# Mutations in a minibinder against a prolyl-tRNA synthetase associated domain

The target was a prolyl-tRNA synthetase associated domain-containing protein from Negativibacillus massiliensis, possibly represented by a single domain. The site of interest comprised a helix near its N-terminus, the following strand, and neighbouring loops and strands. All structures and binding outcomes described here were computed, and none was measured.

Target sequence: MNDPKEAVYTFLQQNNISYQTCSHPAVYTIEEMMAQNIPHSEAIAKNLFVRDDNKRHYYLIVIRGEKRVDLKQFAKTANTRRLGFASEKDLFSILSLTRGSVTPLGILNDSEKKVTVFFDQSYQHQLIAVHPNENTATVYLNADDLFELIKAHGNPIFWLPVDWSSPADLPPQAE

Starting binder, 75 residues: QVFRLTEEELKRVFSAEDVRKVKEALLRWYEKGRLSAEDRRVLREIGKKYNVRSFSLRIDPENGEVSVHVAIASQ

Predicted complex (target, then binder):
Amino acid sequence: MNDPKEAVYTFLQQNNISYQTCSHPAVYTIEEMMAQNIPHSEAIAKNLFVRDDNKRHYYLIVIRGEKRVDLKQFAKTANTRRLGFASEKDLFSILSLTRGSVTPLGILNDSEKKVTVFFDQSYQHQLIAVHPNENTATVYLNADDLFELIKAHGNPIFWLPVDWSSPADLPPQAE
Amino acid sequence: QVFRLTEEELKRVFSAEDVRKVKEALLRWYEKGRLSAEDRRVLREIGKKYNVRSFSLRIDPENGEVSVHVAIASQ
């Protein structure tokens, strides 16, 4: 089978992870994803692939889709150097993903374990919705299972309080 | 090693009652966004009975099709 999403499904099954999957047209932004009218839009993850200013450390920040990340506040909370978004070249070479298709399941492609992963702690014991390495489907699973899968893969992974970013606390998105 | 069963194949392996229980639990999970303690217990019990590694629900909203798939261990 040469279907990348089917490879993800097989891997989840081999790791005793139950899941649900829903196909849809390709989506490229979180806004397009929200417009798909799939259930549990609150579970949809926003995934930020960032690196420190000397490009030595890479991080994947997984938060709820309605939240925004202040990278300066994140760096302070996680005790990192100044952060910026990783290039599309780095995204492809480290995770085999393209911009708009970032997913924590892409960590399975990080054979060197270069990426440190942070999950919004609000996902503990909750449903998470992420792409199965393709933007034409969405996988729903228990976020604890995804956390443990990534931990078993060997990447450093942590639950992070992300309470500084909420729709009520952010500037309007009129920009 | 893992054997994948489609819903049609599953009906030949699981009792009809167990197929119904699995599908109902997975549909509740999809619709409600969480797997209740009762449904988790039911899936765990059925999983032990048939040596299931993974339960999955596949949904195609274009045609409204919903199917249950399971993966069972060969050993």

## Step 1: Glu31Asp and Ser56Arg

Glu31Asp shortened an acid in the binder's second helix, and Ser56Arg added a long, positive side chain to its second strand. The starting design had no reliable placement on the target, so neither original residue had assignable contacts. The model indicated that the pair weakened the interface. Placement remained uncertain, leaving no structural explanation, and both were discarded.

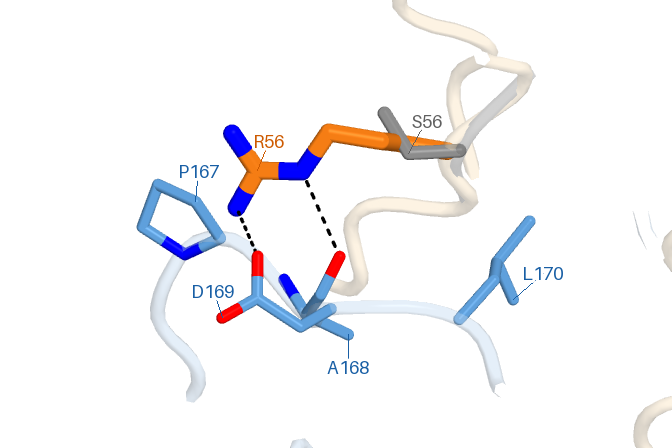
Ser56Arg near target Pro167 to Leu170, with the old binder laid onto the new pose, the old side chain gray, the new one orange and target residues blue. The close-ups each come from a single predicted structure, whose polar contacts are dashed; the text goes by what most predictions agree on, which may be fewer bonds.

## Step 2: Glu31Lys and Ser56Pro

At the same positions, still without known contacts, Glu31Lys reversed a charge and Ser56Pro introduced a ring. Binding was predicted to be weaker than for the starting design, and the variant, again not reliably placed, was dropped. Proline lacks a backbone NH and often disrupts strands, but its effect could not be separated from the lysine's.

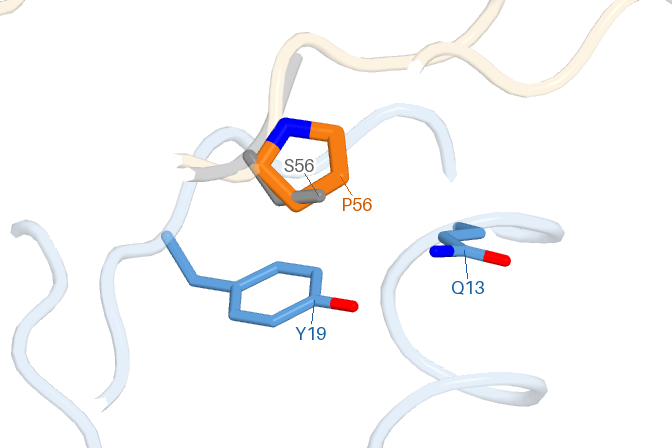
Ser56Pro with target Gln13 and Tyr19.

## Step 3: Ile72Val

Ile72Val removed one carbon from a third-strand residue with no assignable contacts. Following this mutation, predicted binding was enhanced, and it was carried forward. The binder now adopted a defined pose, yet Val72 made no consistent contact with the target. The benefit was presumably indirect, perhaps through the binder's internal packing.

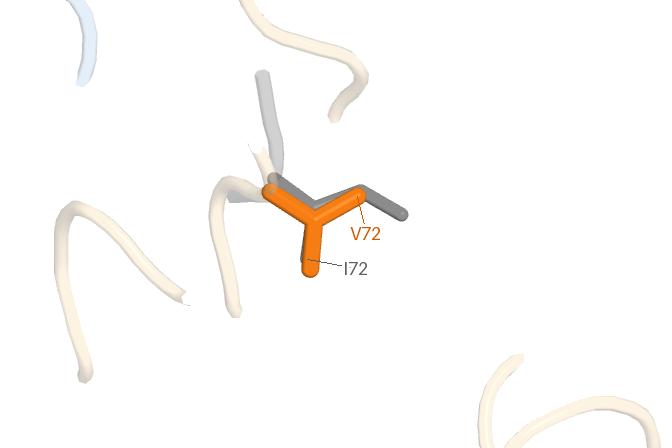
Ile72Val, with no target residue close enough to be drawn.

## Step 4: Phe55Leu

Phe55Leu altered the second strand, where the Phe55 backbone hydrogen-bonded to target Ser18 and to the backbone of target Tyr19. Compared with the best design so far, the variant showed a large loss of predicted affinity and was discarded. It no longer docked convincingly. Since leucine offers the same backbone groups, the aromatic ring may have helped hold the strand in position.

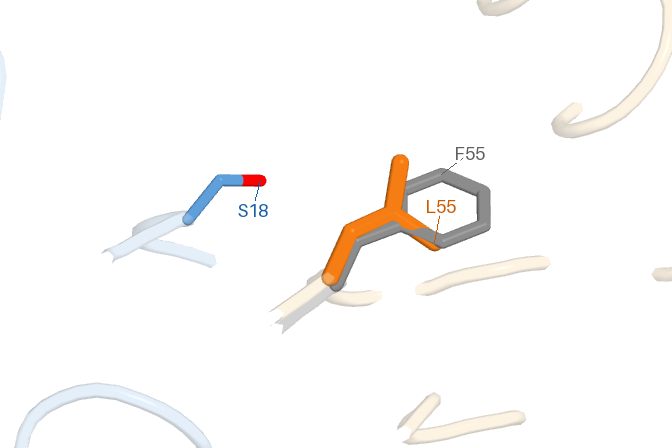
Phe55Leu with target Ser18.

## Step 5: Trp29Thr and Ile59Met

Trp29, in the second helix, lay against target Ser18, Tyr19, Gln20 and Leu127. Ile59, in the second strand, paired with the backbone of target Thr21 and Ser23 and touched Cys22. The model indicated that Trp29Thr with Ile59Met greatly weakened the interface. The pose became uncertain and neither was kept. Loss of the broad tryptophan surface or of the strand-favoring branch of isoleucine could have been responsible.

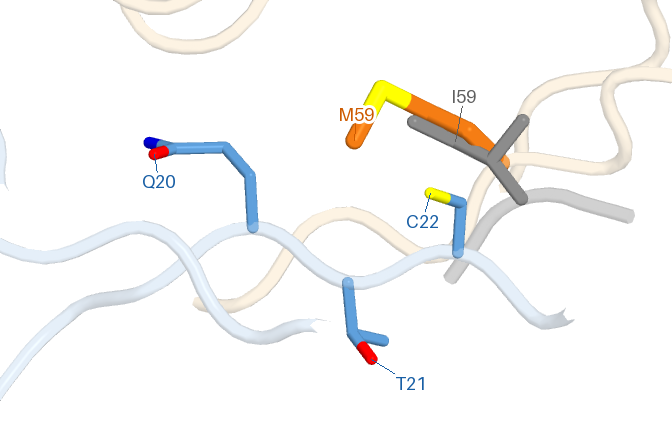
Ile59Met with target Gln20, Thr21 and Cys22.

## Step 6: Leu26Ile and Tyr30Phe

Leu26Ile and Tyr30Phe both fell in the second helix. Leu26 grazed target Gln20, while Tyr30 rested on target Gln20, Cys22, Pro39 and Tyr140 and hydrogen-bonded through its backbone to Gln20 and His40. Binding was predicted to be much weaker, and both were discarded. No dependable pose remained to show whether the missing hydroxyl mattered, or the branched isoleucine, which suits helices less well than leucine.

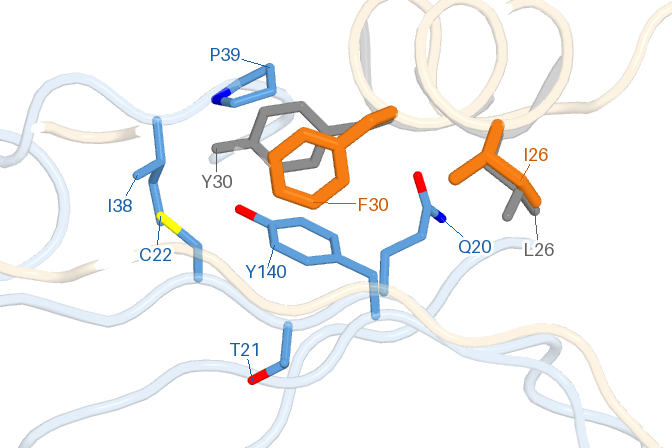
Tyr30Phe and Leu26Ile, with the variant laid onto the earlier pose, beside target Gln20, Cys22, Pro39 and Tyr140.

## Step 7: Arg34Leu

Arg34Leu replaced a loop residue that had no consistent target contact. After this mutation, predicted binding was essentially unaltered, and the variant was not adopted. Leu34 only brushed target His125, while binder Tyr30 lost contact with target Tyr140 and binder Ile59 lost its backbone bond to target Ser23. The leucine apparently added little in this setting.

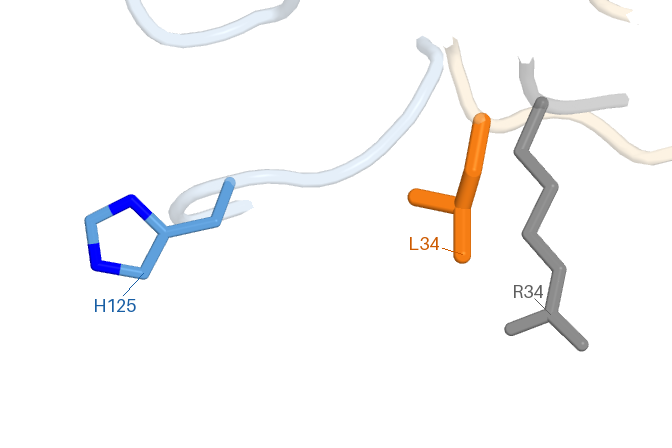
Arg34Leu with target His125.

## Step 8: Tyr30Arg, Arg34Leu and Arg58Glu

This step combined Tyr30Arg, Arg34Leu and Arg58Glu. Tyr30 lay on the target patch around Gln20 and Pro39, and Arg34 had no steady partner. Arg58, in the second strand, formed a salt bridge with target Glu6 and touched Tyr9 and Thr21. Compared with the best design so far, the variant showed a large gain in predicted affinity, and all three were carried forward.

The pose shifted. Arg30 retained only the backbone bond to target His40, Leu34 settled against target Gln126, Leu127 and Asn142, and Glu58 grazed target Thr21. Binder Trp29, Gly33 and Ile59 gained contacts with target Gln20, while binder Glu31 and Gly33 lost bonds to target His40 and Trp29 left target Leu127. Shedding bulky contacts may have let the binder reseat, although no single mutation could be credited, and Leu34 alone had been neutral.

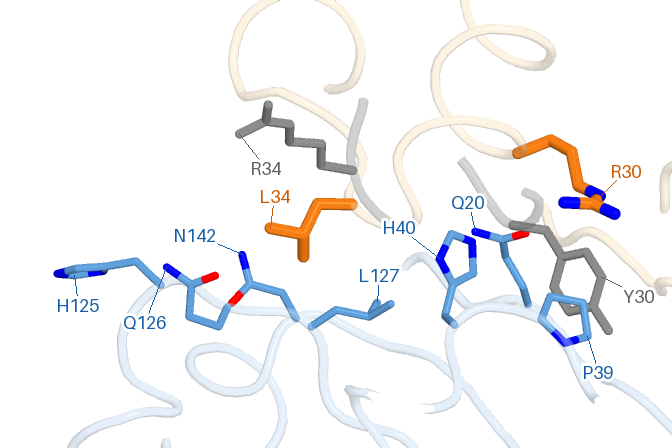
Tyr30Arg and Arg34Leu with target Gln20, His40, Gln126, Leu127 and Asn142.

## Step 9: Arg30Glu

Arg30Glu reversed the charge of a residue whose backbone bonded to target His40. The model indicated that the interface was about as strong as before, and Arg30 was retained. Glu30 made the same bond, suggesting that the sign of the charge mattered little here.

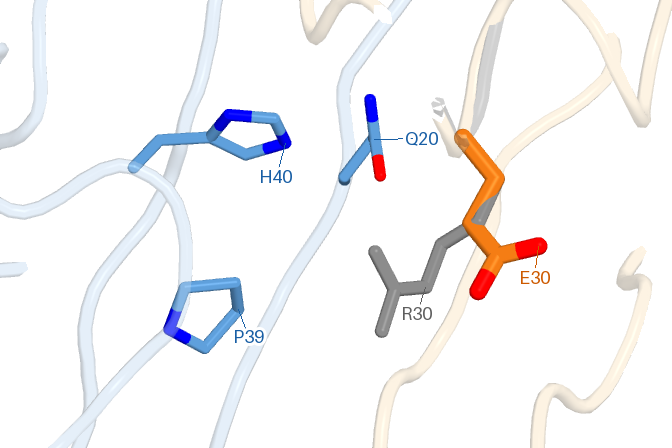
Arg30Glu with target Gln20, Pro39 and His40.

## Step 10: Leu57Phe

Leu57Phe enlarged a second-strand residue that paired with the backbone of target Tyr19 and Thr21 and rested on Gln20. Binding was predicted to be much weaker, and the mutation was dropped. Phe57 kept the Thr21 and Gln20 contacts but lost the Tyr19 bond, and binder Ile59 left target Gln20. The rigid ring may have pried apart the paired strands.

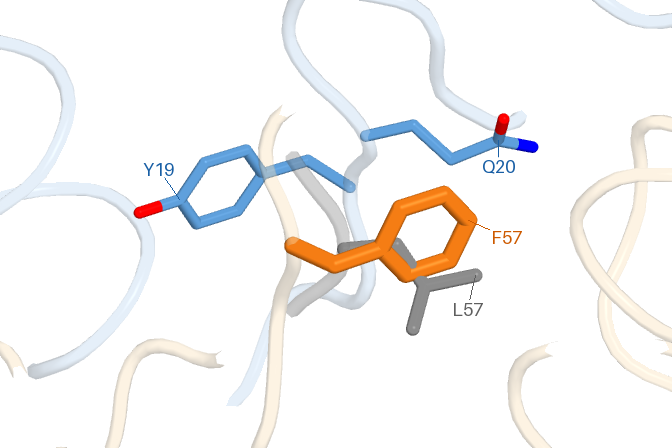
Leu57Phe with target Tyr19 and Gln20.

## Step 11: Arg53Lys and Pro61Leu

Arg53, in the second strand, touched target Gln14 and hydrogen-bonded to its backbone and to Asn16. Pro61, in a loop, touched target Cys22. Following Arg53Lys and Pro61Leu, predicted binding was enhanced, and both were carried forward. Lys53 lay against target Gln14 and Asn16 without those hydrogen bonds, and Leu61 reached target Ile38 as well as Cys22, although binder Ile59 lost contact with target Gln20. Added hydrophobic packing was a plausible cause, but the mutations were not tested separately.

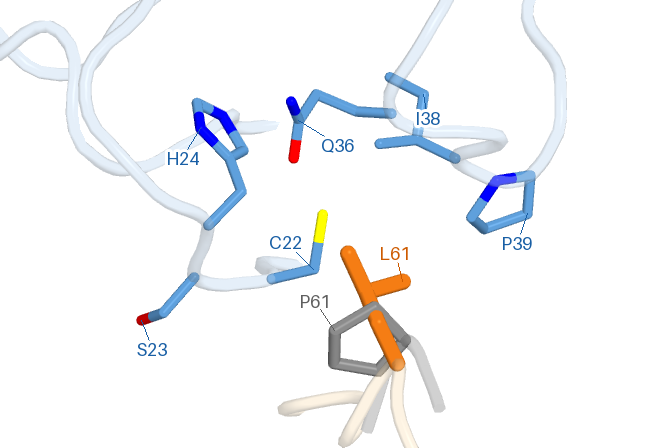
Pro61Leu with target Cys22, His24, Ile38 and Pro39.

## Step 12: Glu31Asp, Phe55Ile and Ala71Asp

Glu31Asp, Phe55Ile and Ala71Asp were made together. Glu31 had been grazing target His40, Phe55 lightly touching target Ser18 and Tyr19, and third-strand Ala71 resting on target Gln13. The variant showed a large loss of predicted affinity and was discarded. Asp31 still grazed His40, Ile55 paired with the Tyr19 backbone, and Asp71 hydrogen-bonded to Gln13. These contacts did not explain the loss, although removal of the ring at position 55 echoed step 4.

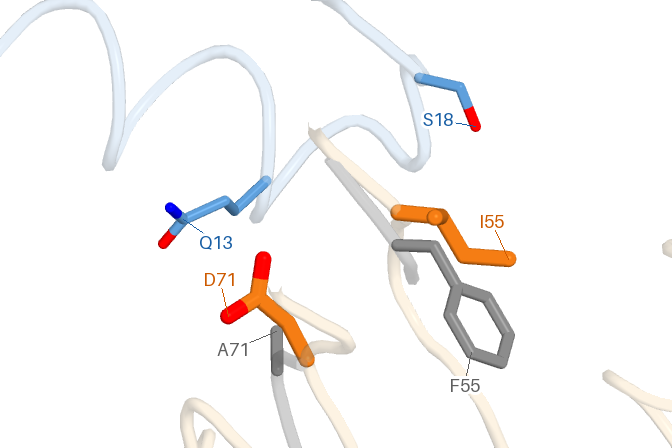
Phe55Ile and Ala71Asp with target Gln13 and Ser18.

## Step 13: Gly33Glu

Gly33Glu added an acidic side chain to a loop residue whose backbone bonded to target Gln20. The model indicated that this greatly weakened the interface, and it was not kept. Glu33 lost the bond and sat close to target Glu42. Charge repulsion, and perhaps the loss of glycine's flexibility, probably outweighed new backbone bonds from binder Ile59 and Leu61 to target Ser23.

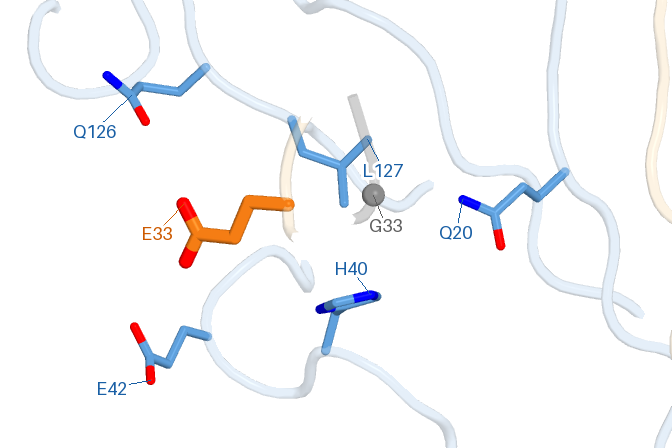
Gly33Glu with target Gln20, His40 and Glu42.

## Step 14: Leu57His

Leu57His placed a polar ring where leucine touched target Gln20 and paired with target Tyr19 and Thr21. Binding was predicted to be much weaker than for the best design so far, and Leu57 was retained. Like phenylalanine, histidine lost the Tyr19 backbone bond. A salt bridge from binder Arg4 to target Glu6 and new bonds to target Ser23 did not compensate, suggesting that flat rings fitted this position poorly.

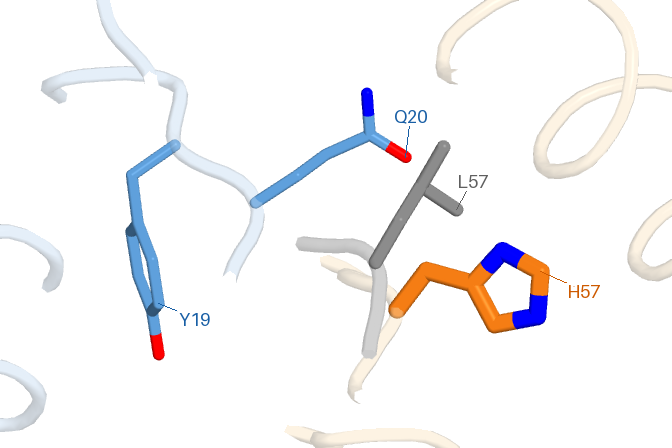
Leu57His with target Tyr19 and Gln20.

## Step 15: Arg40Glu

Arg40Glu reversed a charge in the binder's third helix, where the arginine had only glancing contact with target Asn142 and Asp145. Following this mutation, predicted binding was enhanced, and it was carried forward. Glu40 had no consistent target contact, but binder Arg4 gained a salt bridge with target Glu6. The effect was probably indirect, and that bridge was an incomplete explanation, having also appeared in step 14.

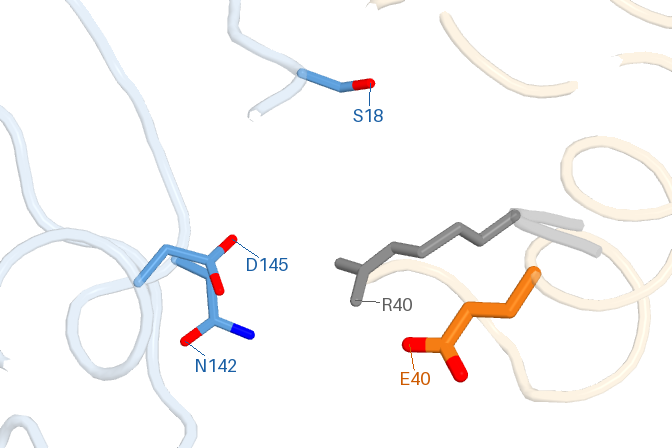
Arg40Glu with target Ser18, Asn142 and Asp145.

## Step 16: Arg30Phe

Arg30Phe put an aromatic ring on a residue that contacted target His40 through its backbone. Compared with the best design so far, the variant showed a loss of predicted affinity and was dropped. Phe30 nevertheless packed against target Gln20, Cys22, Pro39, His40 and Tyr140, much as Tyr30 had. More contact thus brought no benefit, and this position seemed to prefer a flexible polar side chain, consistent with the similar results for arginine and glutamate.

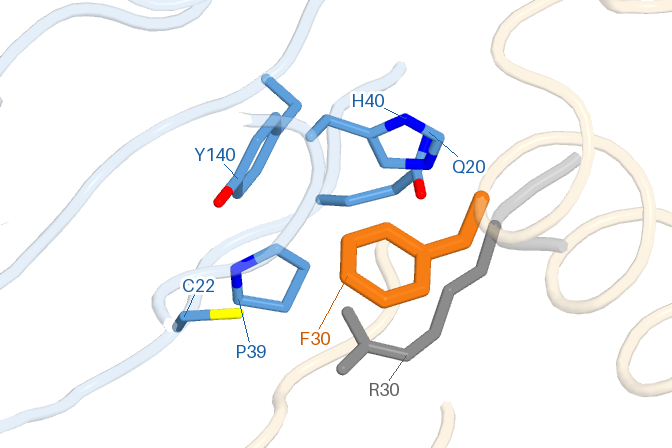
Arg30Phe with target Gln20, Cys22, Pro39, His40 and Tyr140.

## Step 17: Val2Leu

Val2Leu lengthened a first-strand residue that skimmed target Gln13 and Gln14. The model indicated little change in the strength of the interface, and Val2 was retained. Leu2 lay more fully against both glutamines, but their polar side chains probably offered little reward for added hydrophobic surface.

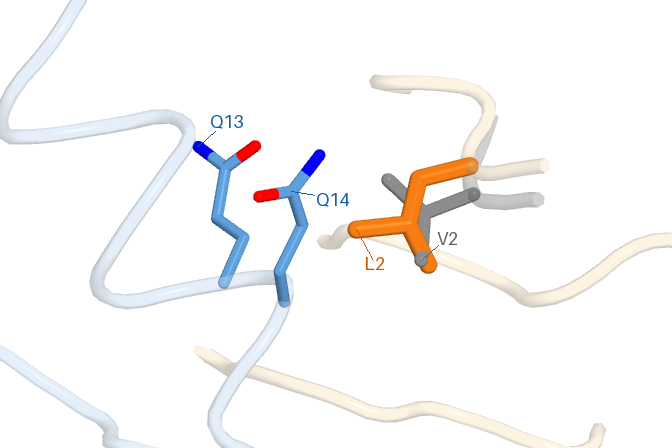
Val2Leu with target Gln13 and Gln14.

## Step 18: Arg4His and Ala71Ile

Arg4His altered the first-strand partner in the salt bridge with target Glu6, and Ala71Ile enlarged a residue resting on target Gln13. Binding was predicted to be much weaker, and both were discarded. His4 had no steady contact, whereas Ile71 still touched Gln13. Binder Ser54 lost its contacts with target Gln13 and Ile17, and binder Phe55 its bond to target Ser18, despite gains near target Gln20 and Asn142. The missing salt bridge, crowding by isoleucine, or both may have been responsible.

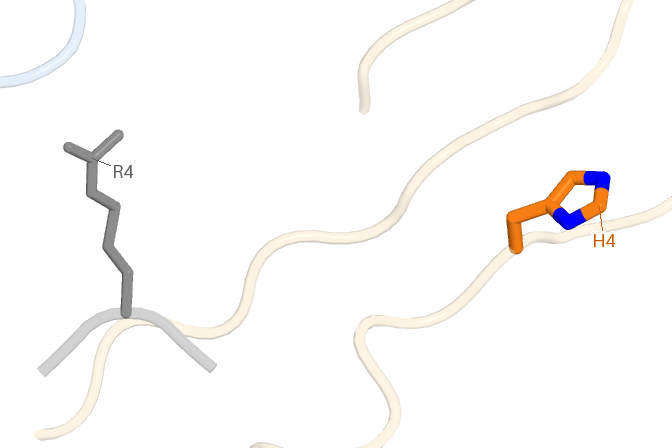
Arg4His, with the old binder laid onto the new pose and no target residue close enough to be drawn.

## The best design

The best design overall emerged from step 15 and carried Tyr30Arg, Arg34Leu, Arg40Glu, Arg53Lys, Arg58Glu, Pro61Leu and Ile72Val. It was predicted to bind far better than the starting design, with a confidently modelled interface.

Final sequence: QVFRLTEEELKRVFSAEDVRKVKEALLRWREKGLLSAEDERVLREIGKKYNVKSFSLEIDLENGEVSVHVAVASQ

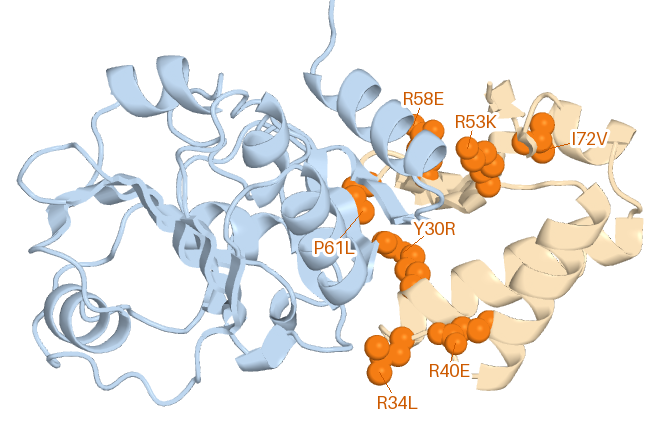
The whole final complex, with the target pale blue, the binder pale orange and side chains that differ from the start as orange spheres.

## What the predictions favored against this target

The predictions favored a binder strand paired edge to edge with the target's, joining the backbones of binder Phe55, Leu57 and Ile59 to target Tyr19 and Thr21. Position 55 did best with phenylalanine and position 57 with leucine. Beside the strand, binder Trp29 covered target Ser18 to Gln20 and Leu127, and the backbones of binder residues 30, 31 and 33 bonded to target His40. Position 30 suited a flexible, charged side chain of either sign, and position 33 suited glycine.

At the margins, the favored design placed Leu61 against target Cys22 and Ile38, Leu34 against target Gln126, Arg4 opposite target Glu6, and the small Ala71 against target Gln13, although these preferences rested on combined mutations. Val72 and Glu40 helped without consistently touching the target.

The predictions argued against rings at binder position 57, phenylalanine at position 30, an aliphatic replacement for Phe55, and an acid at position 33 near target Glu42. Additional contacts were not in themselves a sign of stronger predicted binding.